The target is the bacterial small ribosomal subunit protein bS16.

Target sequence: MAVHLRLARTGRHKRPMYRVVAADSRKARDGRFLEILGIFDPLKEAGVPELKQERVLNWLRHGAQPTVTVRTLLRRAGVWKQFEAEKAAQKKASAKS

Starting antibody Fv, numbered sequentially along each chain: VH: EVQLLESGGDLIQPGGSLRLSCAASGVTFSKAWTSWVRQAPGKGLEWVSIIFSKRSTYYADSVKGRFTISRDNSKNTLYLQMHSLRAEDTAVYYCAREEFTTPMYVWGKGTTVTVSS VL: DIVMTQSPSFLSASVGDRVTITCRASQGVSYFYAWYQQKPGKAPKLLIQALGKLQSGVPSRFSGSGSGTEFTLTISSLQPEDFATYYCQQAASFPPTFGQGTKVEIK

Predicted complex (target, then binder):
Amino acid sequence: MAVHLRLARTGRHKRPMYRVVAADSRKARDGRFLEILGIFDPLKEAGVPELKQERVLNWLRHGAQPTVTVRTLLRRAGVWKQFEAEKAAQKKASAKS
Amino acid sequence: EVQLLESGGDLIQPGGSLRLSCAASGVTFSKAWTSWVRQAPGKGLEWVSIIFSKRSTYYADSVKGRFTISRDNSKNTLYLQMHSLRAEDTAVYYCAREEFTTPMYVWGKGTTVTVSS
Amino acid sequence: DIVMTQSPSFLSASVGDRVTITCRASQGVSYFYAWYQQKPGKAPKLLIQALGKLQSGVPSRFSGSGSGTEFTLTISSLQPEDFATYYCQQAASFPPTFGQGTKVEIK
């Protein structure tokens, strides 16, 4: 299964808001998604999304690929840095055993 | 167990002001999305307002400019400050908790606001 | 605002019947919808969440399906405790809006 982390629009006309969702890339064209992971309001100051961090990390650990925009949001929220640190630590542990 | 309890509903004259409270137990509001939803007598449900975070709030057009949603994390309490009340604001007001993946999965018992001369 | 229209507005059925309530949205809502049950004098209770997923603790006789502009709530075998009013809701666009309700009475 090829899973992407992408935005799904949820706001109103001329007041956009977005949900961050996990979606199967093969079926994403019909708007189907697997899980809602957070919300992003581009008009709020700082532009930091509200995320279910552990759910996002779980999808990333299982190979989900964020879109360019979502990756930027994950960096703003600190989630991307945590994922990369976990991946680096796991690589060290595997090499040791 | 998450529980929500609304209070502050009253009989009030048009043009009056009222503050509703929603006390939570079993969860902290700082990580939750919480809405006010109202139901006029014999009518359906109408969403009123939601707070995602301290600075991320939204209102139905029918109450925008008159109602203010807020929360006090130290008291684990959500508020709805209502001003310039009108007869059409008469309803049972519920607070309802959501999470990102689970809409309005916990509701309070409701508090009744009656706006009448 | 997205207008949600339920059909029927009222139905009467016997215990054991299969009941279907339809919600039609004035604009596509994708899979961002929910179904609630409300008994007289009580707050609504979530039955079905996004993607038609059954909420924890809800009997398996309830199911949700559909997407876009039309989605349904089905009760596979109506029980006496299912006497209530049912509401659909969309959460695809602000403001979230509810259908007008469907009152289900048990014969």
């Amino acid at each position: 299964m090829a899973v992407h982390l992408r935005l799904a629009r949820t706001g109103r006309h001329k007041r956009p808001m977005y949900r961050v969702v996990a979606a199967d890339s093969r079926k994403a064209r019909d708007g189907r998604f697997l899980e809602i992971l957070g919300i992003f309001d581009p008009l709020k100051e700082a532009g930091v999304p509200e995320l279910k961090q552990e759910r996002v990390l779980n999808w990333l650990r299982h190979g989900a690929q964020p879109t360019v925009t979502v990756r930027t949001l994950l960096r703003r929220a600190g989630v991307w840095k945590q994922f990369e640190a976990e991946k680096a630590a796991q690589k060290k542990a595997s090499a040791k055993s | 167990e998450v529980q929500l309890l609304e209070s502050g509903g009253d009989l009030i004259q048009p043009g009056g002001s009222l503050r509703l409270s929603c006390a939570a137990s079993g969860v902290t509001f700082s990580k939750a999305w919480t809405s006010w939803v109202r139901q006029a007598p014999g009518k359906g449900l109408e969403w009123v307002s939601i707070i995602f975070s301290k600075r991320s709030t939204y209102y139905a057009d029918s109450v925008k400019g008159r109602f203010t949603i807020s929360r006090d994390n130290s008291k684990n309490t959500l508020y709805l400050q209502m001003h310039s009340l009108r007869a059409e604001d008469t309803a049972v007001y519920y607070c309802a908790r959501e999470e990102f993946t689970t809409p309005m999965y916990v509701w309070g018992k409701g508090t009744t606001v009656t706006v009448s001369s | 605002d997205i207008v949600m229209t339920q059909s029927p507005s009222f139905l009467s059925a016997s215990v054991g019947d299969r009941v279907t309530i339809t919600c039609r949205a004035s604009q596509g809502v994708s899979y961002f919808y929910a179904w609630y049950q409300q008994k007289p004098g009580k707050a609504p209770k979530l039955l079905i969440q996004a993607l038609g997923k059954l909420q924890s603790g809800v009997p398996s006789r309830f199911s949700g399906s559909g997407s876009g502009t039309e989605f349904t709530l089905t009760i596979s075998s109506l029980q006496p405790e299912d006497f209530a009013t049912y509401y659909c809701q969309q959460a695809a666009s602000f403001p979230p809006t509810f259908g007008q309700g469907t009152k289900v009475e048990i014969k």

All structures and binding outcomes here are computational estimates, and none has been measured.

Q: Heavy T101 rests against the target's I36. What does T101R do?

A: Predicted binding hardly changes, so the starting antibody remains the working design, the base for further mutations. The arginine hydrogen-bonds to the backbone of target L34, but heavy Y58 loses target R15, perhaps offsetting that gain.

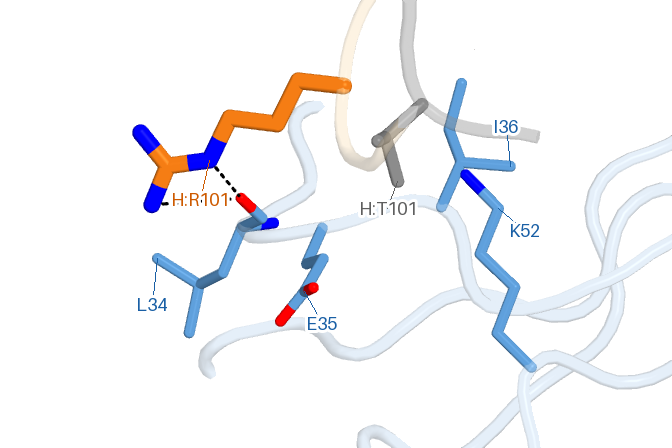
Heavy T101R, old side chain in gray and new in orange, with target L34, E35, I36 and K52 in blue. Throughout, dashed lines are the polar contacts of just the one model drawn; only those that persist from model to model count as bonds in the text.

Q: Light F94 touches target M17 and shares a backbone hydrogen bond with target T10. How does F94P fare?

A: The model rates it about the same, and it is set aside. Proline, lacking an amide hydrogen, loses the bond but still meets M17, which may be enough.

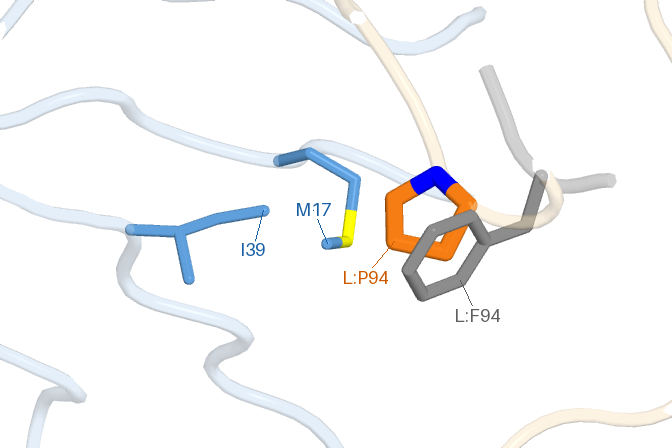
Light F94P with target M17 and I39, the old binder overlaid on the new pose.

Q: Heavy K54 has no lasting target contact, while the backbone of light A91 hydrogen-bonds to target R19. What about K54Q and A91L together?

A: The pair is predicted to bind better and joins the working design. Neither position changes its contacts, though heavy W33, S56 and Y58 settle against target G38, E50 and D41, respectively. A subtle reseating may be responsible, but neither mutation can be credited alone.

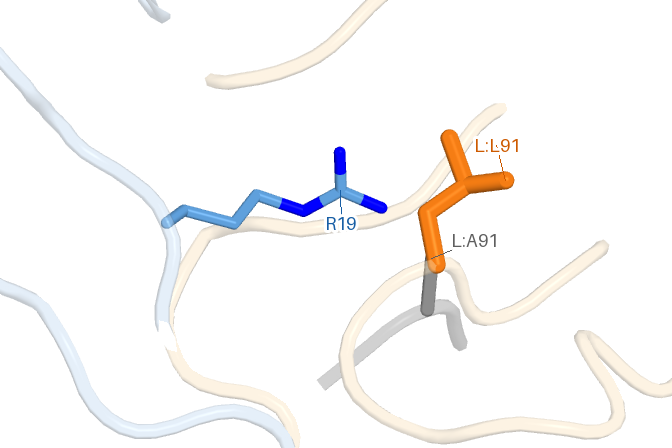
Light A91L with target R19.

Q: Heavy K31 does not engage the target. Does reversing its charge with K31D matter?

A: The prediction stays level, and lysine is kept. Aspartate finds no partner either, which probably explains the indifference.

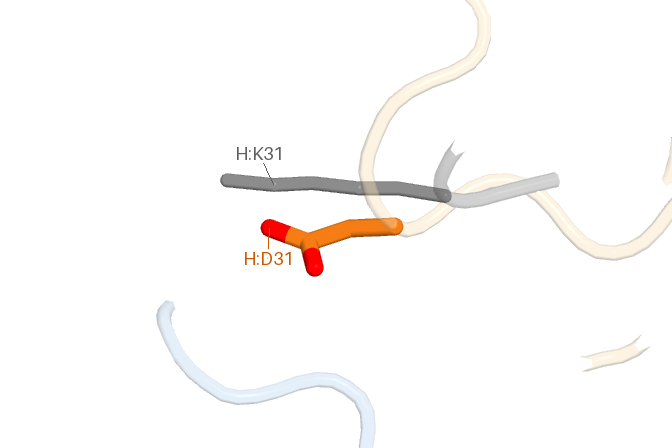
Heavy K31D, with no target residue near enough to draw.

Q: Heavy S56 lies against target E50. What happens with S56D?

A: The variant is expected to be a far weaker binder and is dropped. The model cannot place it reliably, so its contacts are unknown, but repulsion between aspartate and E50 is a plausible cause.

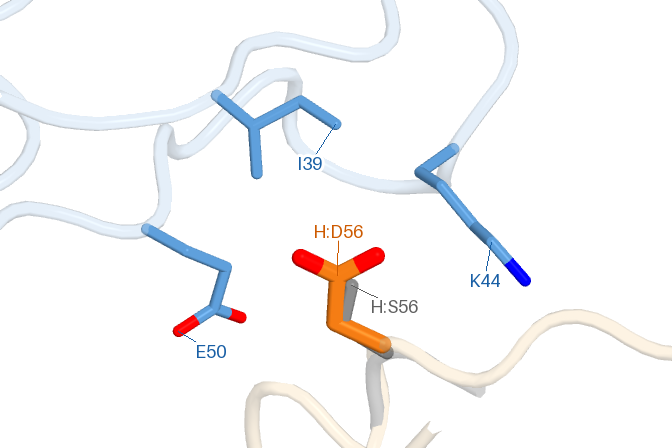
Heavy S56D overlaid on the earlier pose, with target I39, K44 and E50.

Q: Heavy F52 contacts target I39 and E50, and light L51 contacts target R32 and F33. What comes of combining F52L and L51G?

A: Predicted binding is much the same, and neither is adopted. The new leucine retains only E50, while the glycine grazes F33. The lost contacts appear dispensable, at least in this combination.

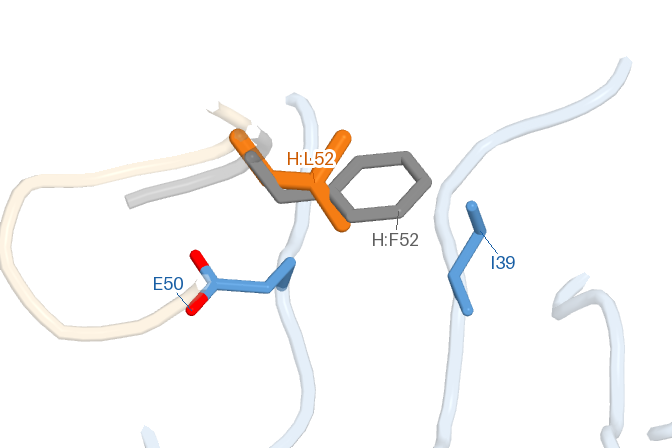
Heavy F52L with target I39 and E50.

Q: Light F32 nestles among target A8, T10, R19, F33 and I36. How does F32Y compare?

A: By the model, it is about as likely to bind, so phenylalanine stays. Tyrosine holds on to F33 alone, suggesting that an aromatic ring here matters more than the full set of contacts.

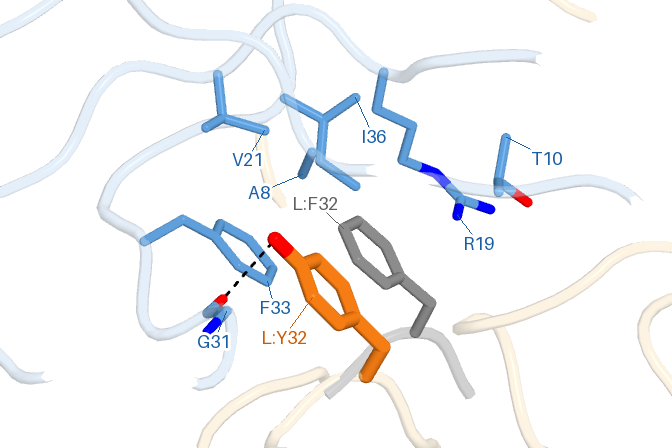
Light F32Y amid target residues including A8, T10, R19, F33 and I36.

Q: Light S93 brushes target T10, G11 and R12. What is the effect of S93R?

A: The modelled interface deteriorates, and the mutation is discarded. Arginine lies along G11 and R12 but brings its positive charge near target R9, where repulsion probably outweighs the closer fit.

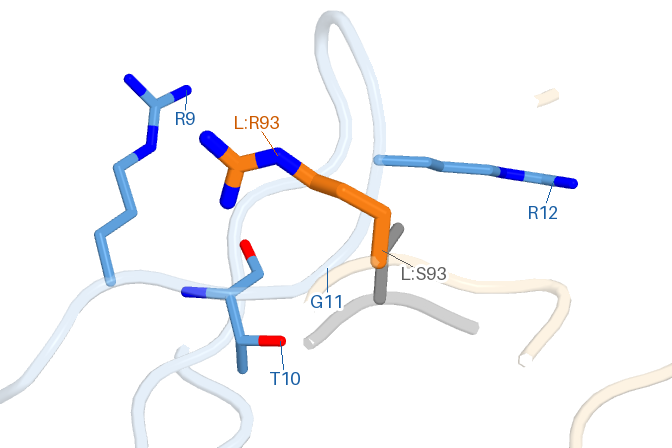
Light S93R with target R9, T10, G11 and R12.

Q: Back at light F32, in its niche by target R19, F33 and I36, what does F32S do?

A: It is predicted to bind worse and is not kept. Serine hydrogen-bonds to R19, and contacts form elsewhere, including a salt bridge from heavy D61 to target R12. These apparently cannot replace the ring's broad nonpolar surface.

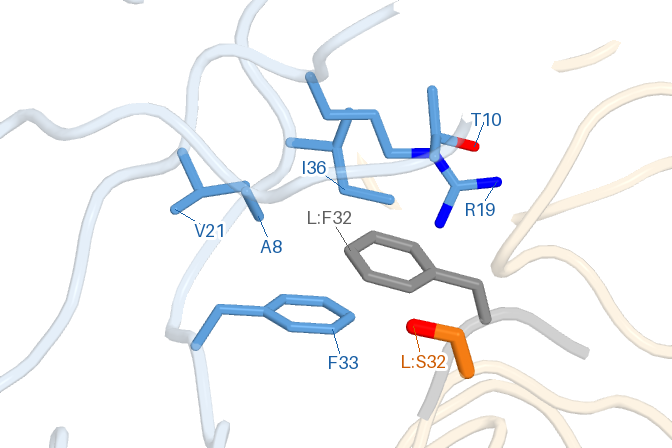
Light F32S with target A8, T10, R19, V21, F33 and I36.

Q: Heavy F100 leans on target K52 and R55, its backbone hydrogen-bonding to K52. How does F100E turn out?

A: This variant is expected to be a stronger binder and becomes the working design. Glutamate only skims K52, so direct contacts do not explain the gain. Its negative charge may simply suit these basic neighbours.

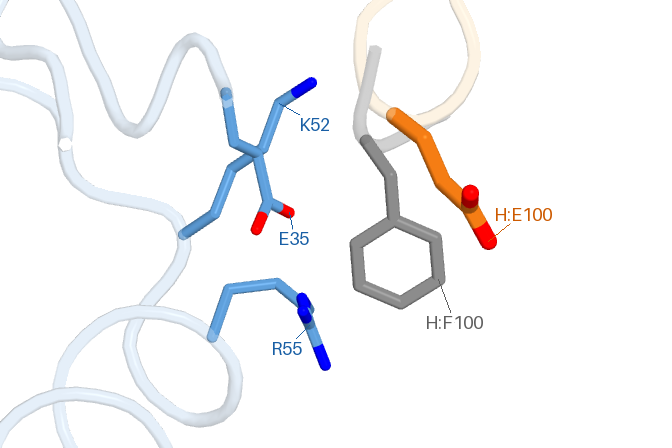
Heavy F100E with target E35, K52 and R55.

Q: Heavy E98 just reaches target K52, and light F32 still sits among target A8, T10, R19, F33 and I36. What if a trial pairs E98I with F32L?

A: The modelled interface deteriorates sharply, and both are rejected. Isoleucine finds no stable partner, leucine keeps only F33, and the antibody moves, forming new hydrogen bonds to target T10 and R19. Losing the acid, the ring or both could be to blame.

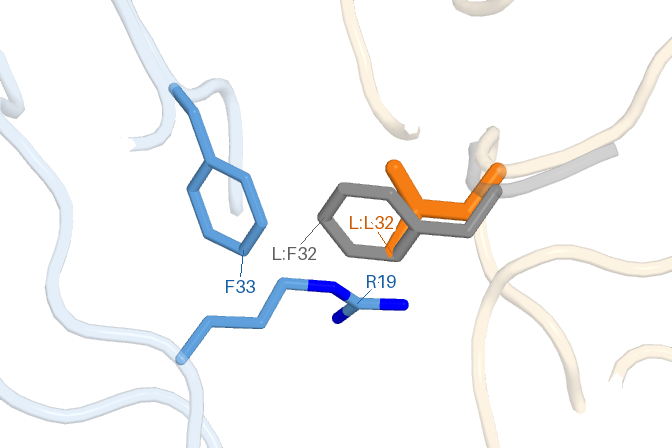
Light F32L with target R19 and F33, the old binder overlaid on the new pose.

Q: Heavy Y58 hydrogen-bonds to target D41 and presses against it and K44, whereas light G28 has no regular partner. What follows from Y58W plus G28L?

A: The pair is far less likely to bind, by the model, and is dropped. The antibody repositions, with tryptophan against target G11, R12, R15 and M17, and neighbouring heavy residues lose contacts with target E50 and K44. The bulkier ring seems the likelier cause, though this trial does not isolate it.

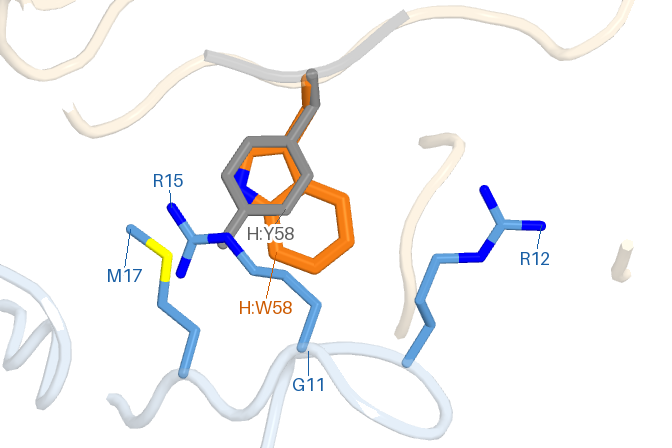
Heavy Y58W with target G11, R12, R15 and M17, the old binder overlaid on the new pose.

Q: What if heavy Y58, the partner of target D41 and K44, changes alone, as Y58Q?

A: Predicted binding is much worse, so tyrosine remains. Glutamine makes only glancing contact with target R15 and M17, and heavy S56 parts from target E50. A polar side chain by itself seems insufficient.

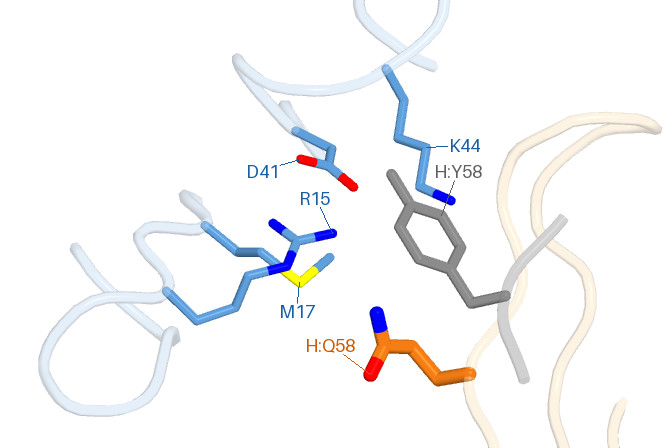
Heavy Y58Q with target R15, M17, D41 and K44.

Q: Heavy T101 now touches target E35 and I36. What does T101R do in this setting?

A: The modelled interface holds steady, and threonine is retained. Arginine only brushes target E54 and R55, and a new salt bridge between heavy R55 and target E50 brings no evident benefit.

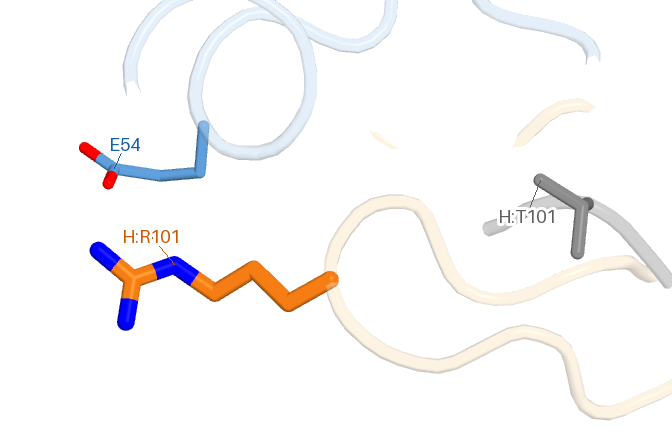
Heavy T101R with target E54, the old binder overlaid on the new pose.

Q: Light P96 makes no consistent contact with the target. How does P96Y fare?

A: The modelled interface improves, and the mutation enters the working design. Tyrosine hydrogen-bonds to target R19, probably because its longer side chain spans a gap that proline cannot.

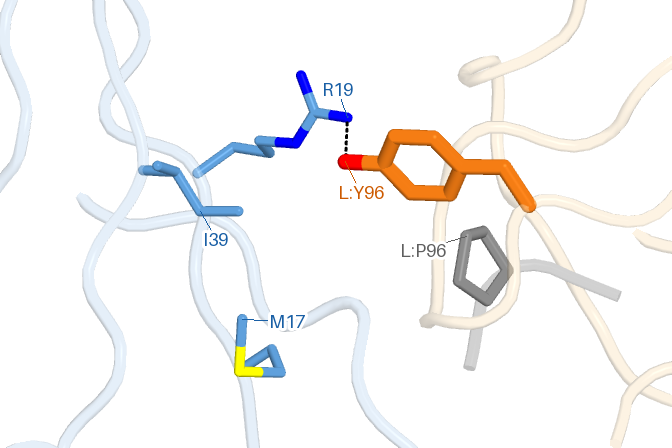
Light P96Y with target M17, R19 and I39.

Q: With that tyrosine in place, heavy T101 sits against target E54. What does T101R bring here?

A: It is expected to bind about equally well and is left out. Arginine approaches the positive charge of target R55 without a clear penalty, suggesting that this position contributes little with either residue.

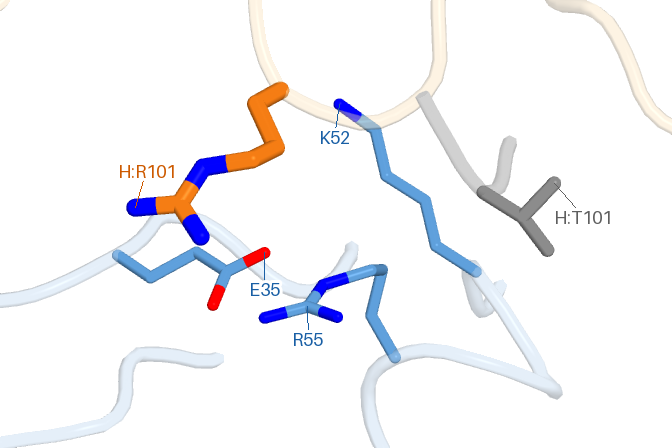
Heavy T101R with target E35, K52 and R55, the old binder overlaid on the new pose.

Q: Heavy Y58 still hydrogen-bonds to target D41 and rests on target K44. What about Y58K?

A: The model predicts a far weaker binder, and the working design stands. Lysine forms a salt bridge with D41 but comes near positively charged target R15, while heavy S53 and T57 lose their hydrogen bonds to target E50 and K44, respectively. Taken together, the replacements suggest that this site needs tyrosine's particular combination of ring and hydroxyl.

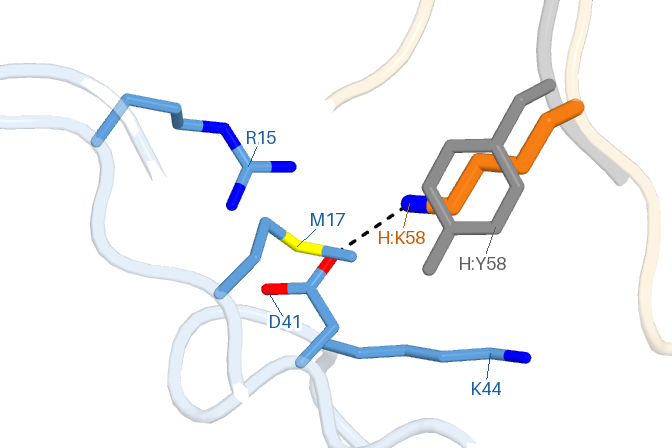
Heavy Y58K with target R15, M17, D41 and K44.

The best design overall carries heavy K54Q and F100E with light A91L and P96Y. It is predicted to bind far better than the start, with moderate confidence in its modelled interface.

Final sequence: VH: EVQLLESGGDLIQPGGSLRLSCAASGVTFSKAWTSWVRQAPGKGLEWVSIIFSQRSTYYADSVKGRFTISRDNSKNTLYLQMHSLRAEDTAVYYCAREEETTPMYVWGKGTTVTVSS VL: DIVMTQSPSFLSASVGDRVTITCRASQGVSYFYAWYQQKPGKAPKLLIQALGKLQSGVPSRFSGSGSGTEFTLTISSLQPEDFATYYCQQLASFPYTFGQGTKVEIK

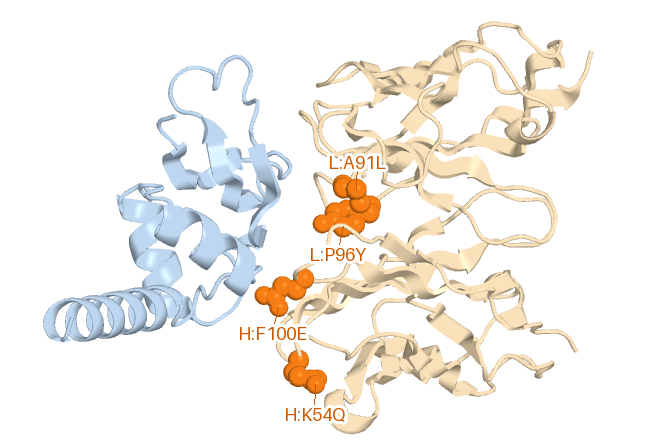
The final complex, target in pale blue and binder in pale orange, with side chains that differ from the start as orange spheres.

Against this target, the predictions favor aromatic anchors: tyrosine at heavy 58 beside target D41 and K44, and phenylalanine or tyrosine at light 32 against target F33. They also favor tyrosine at light 96 to reach target R19, and glutamate at heavy 100, which in the final model meets target K52 and hydrogen-bonds to the backbone of target Q53 and E54. Heavy Q54 and light L91 are supported only as a pair.

The predictions disfavor an acid at heavy 56 beside target E50, a positive charge at light 93 near target R9, and giving up the light 32 ring or the heavy 58 tyrosine, even in exchange for a new hydrogen bond or salt bridge.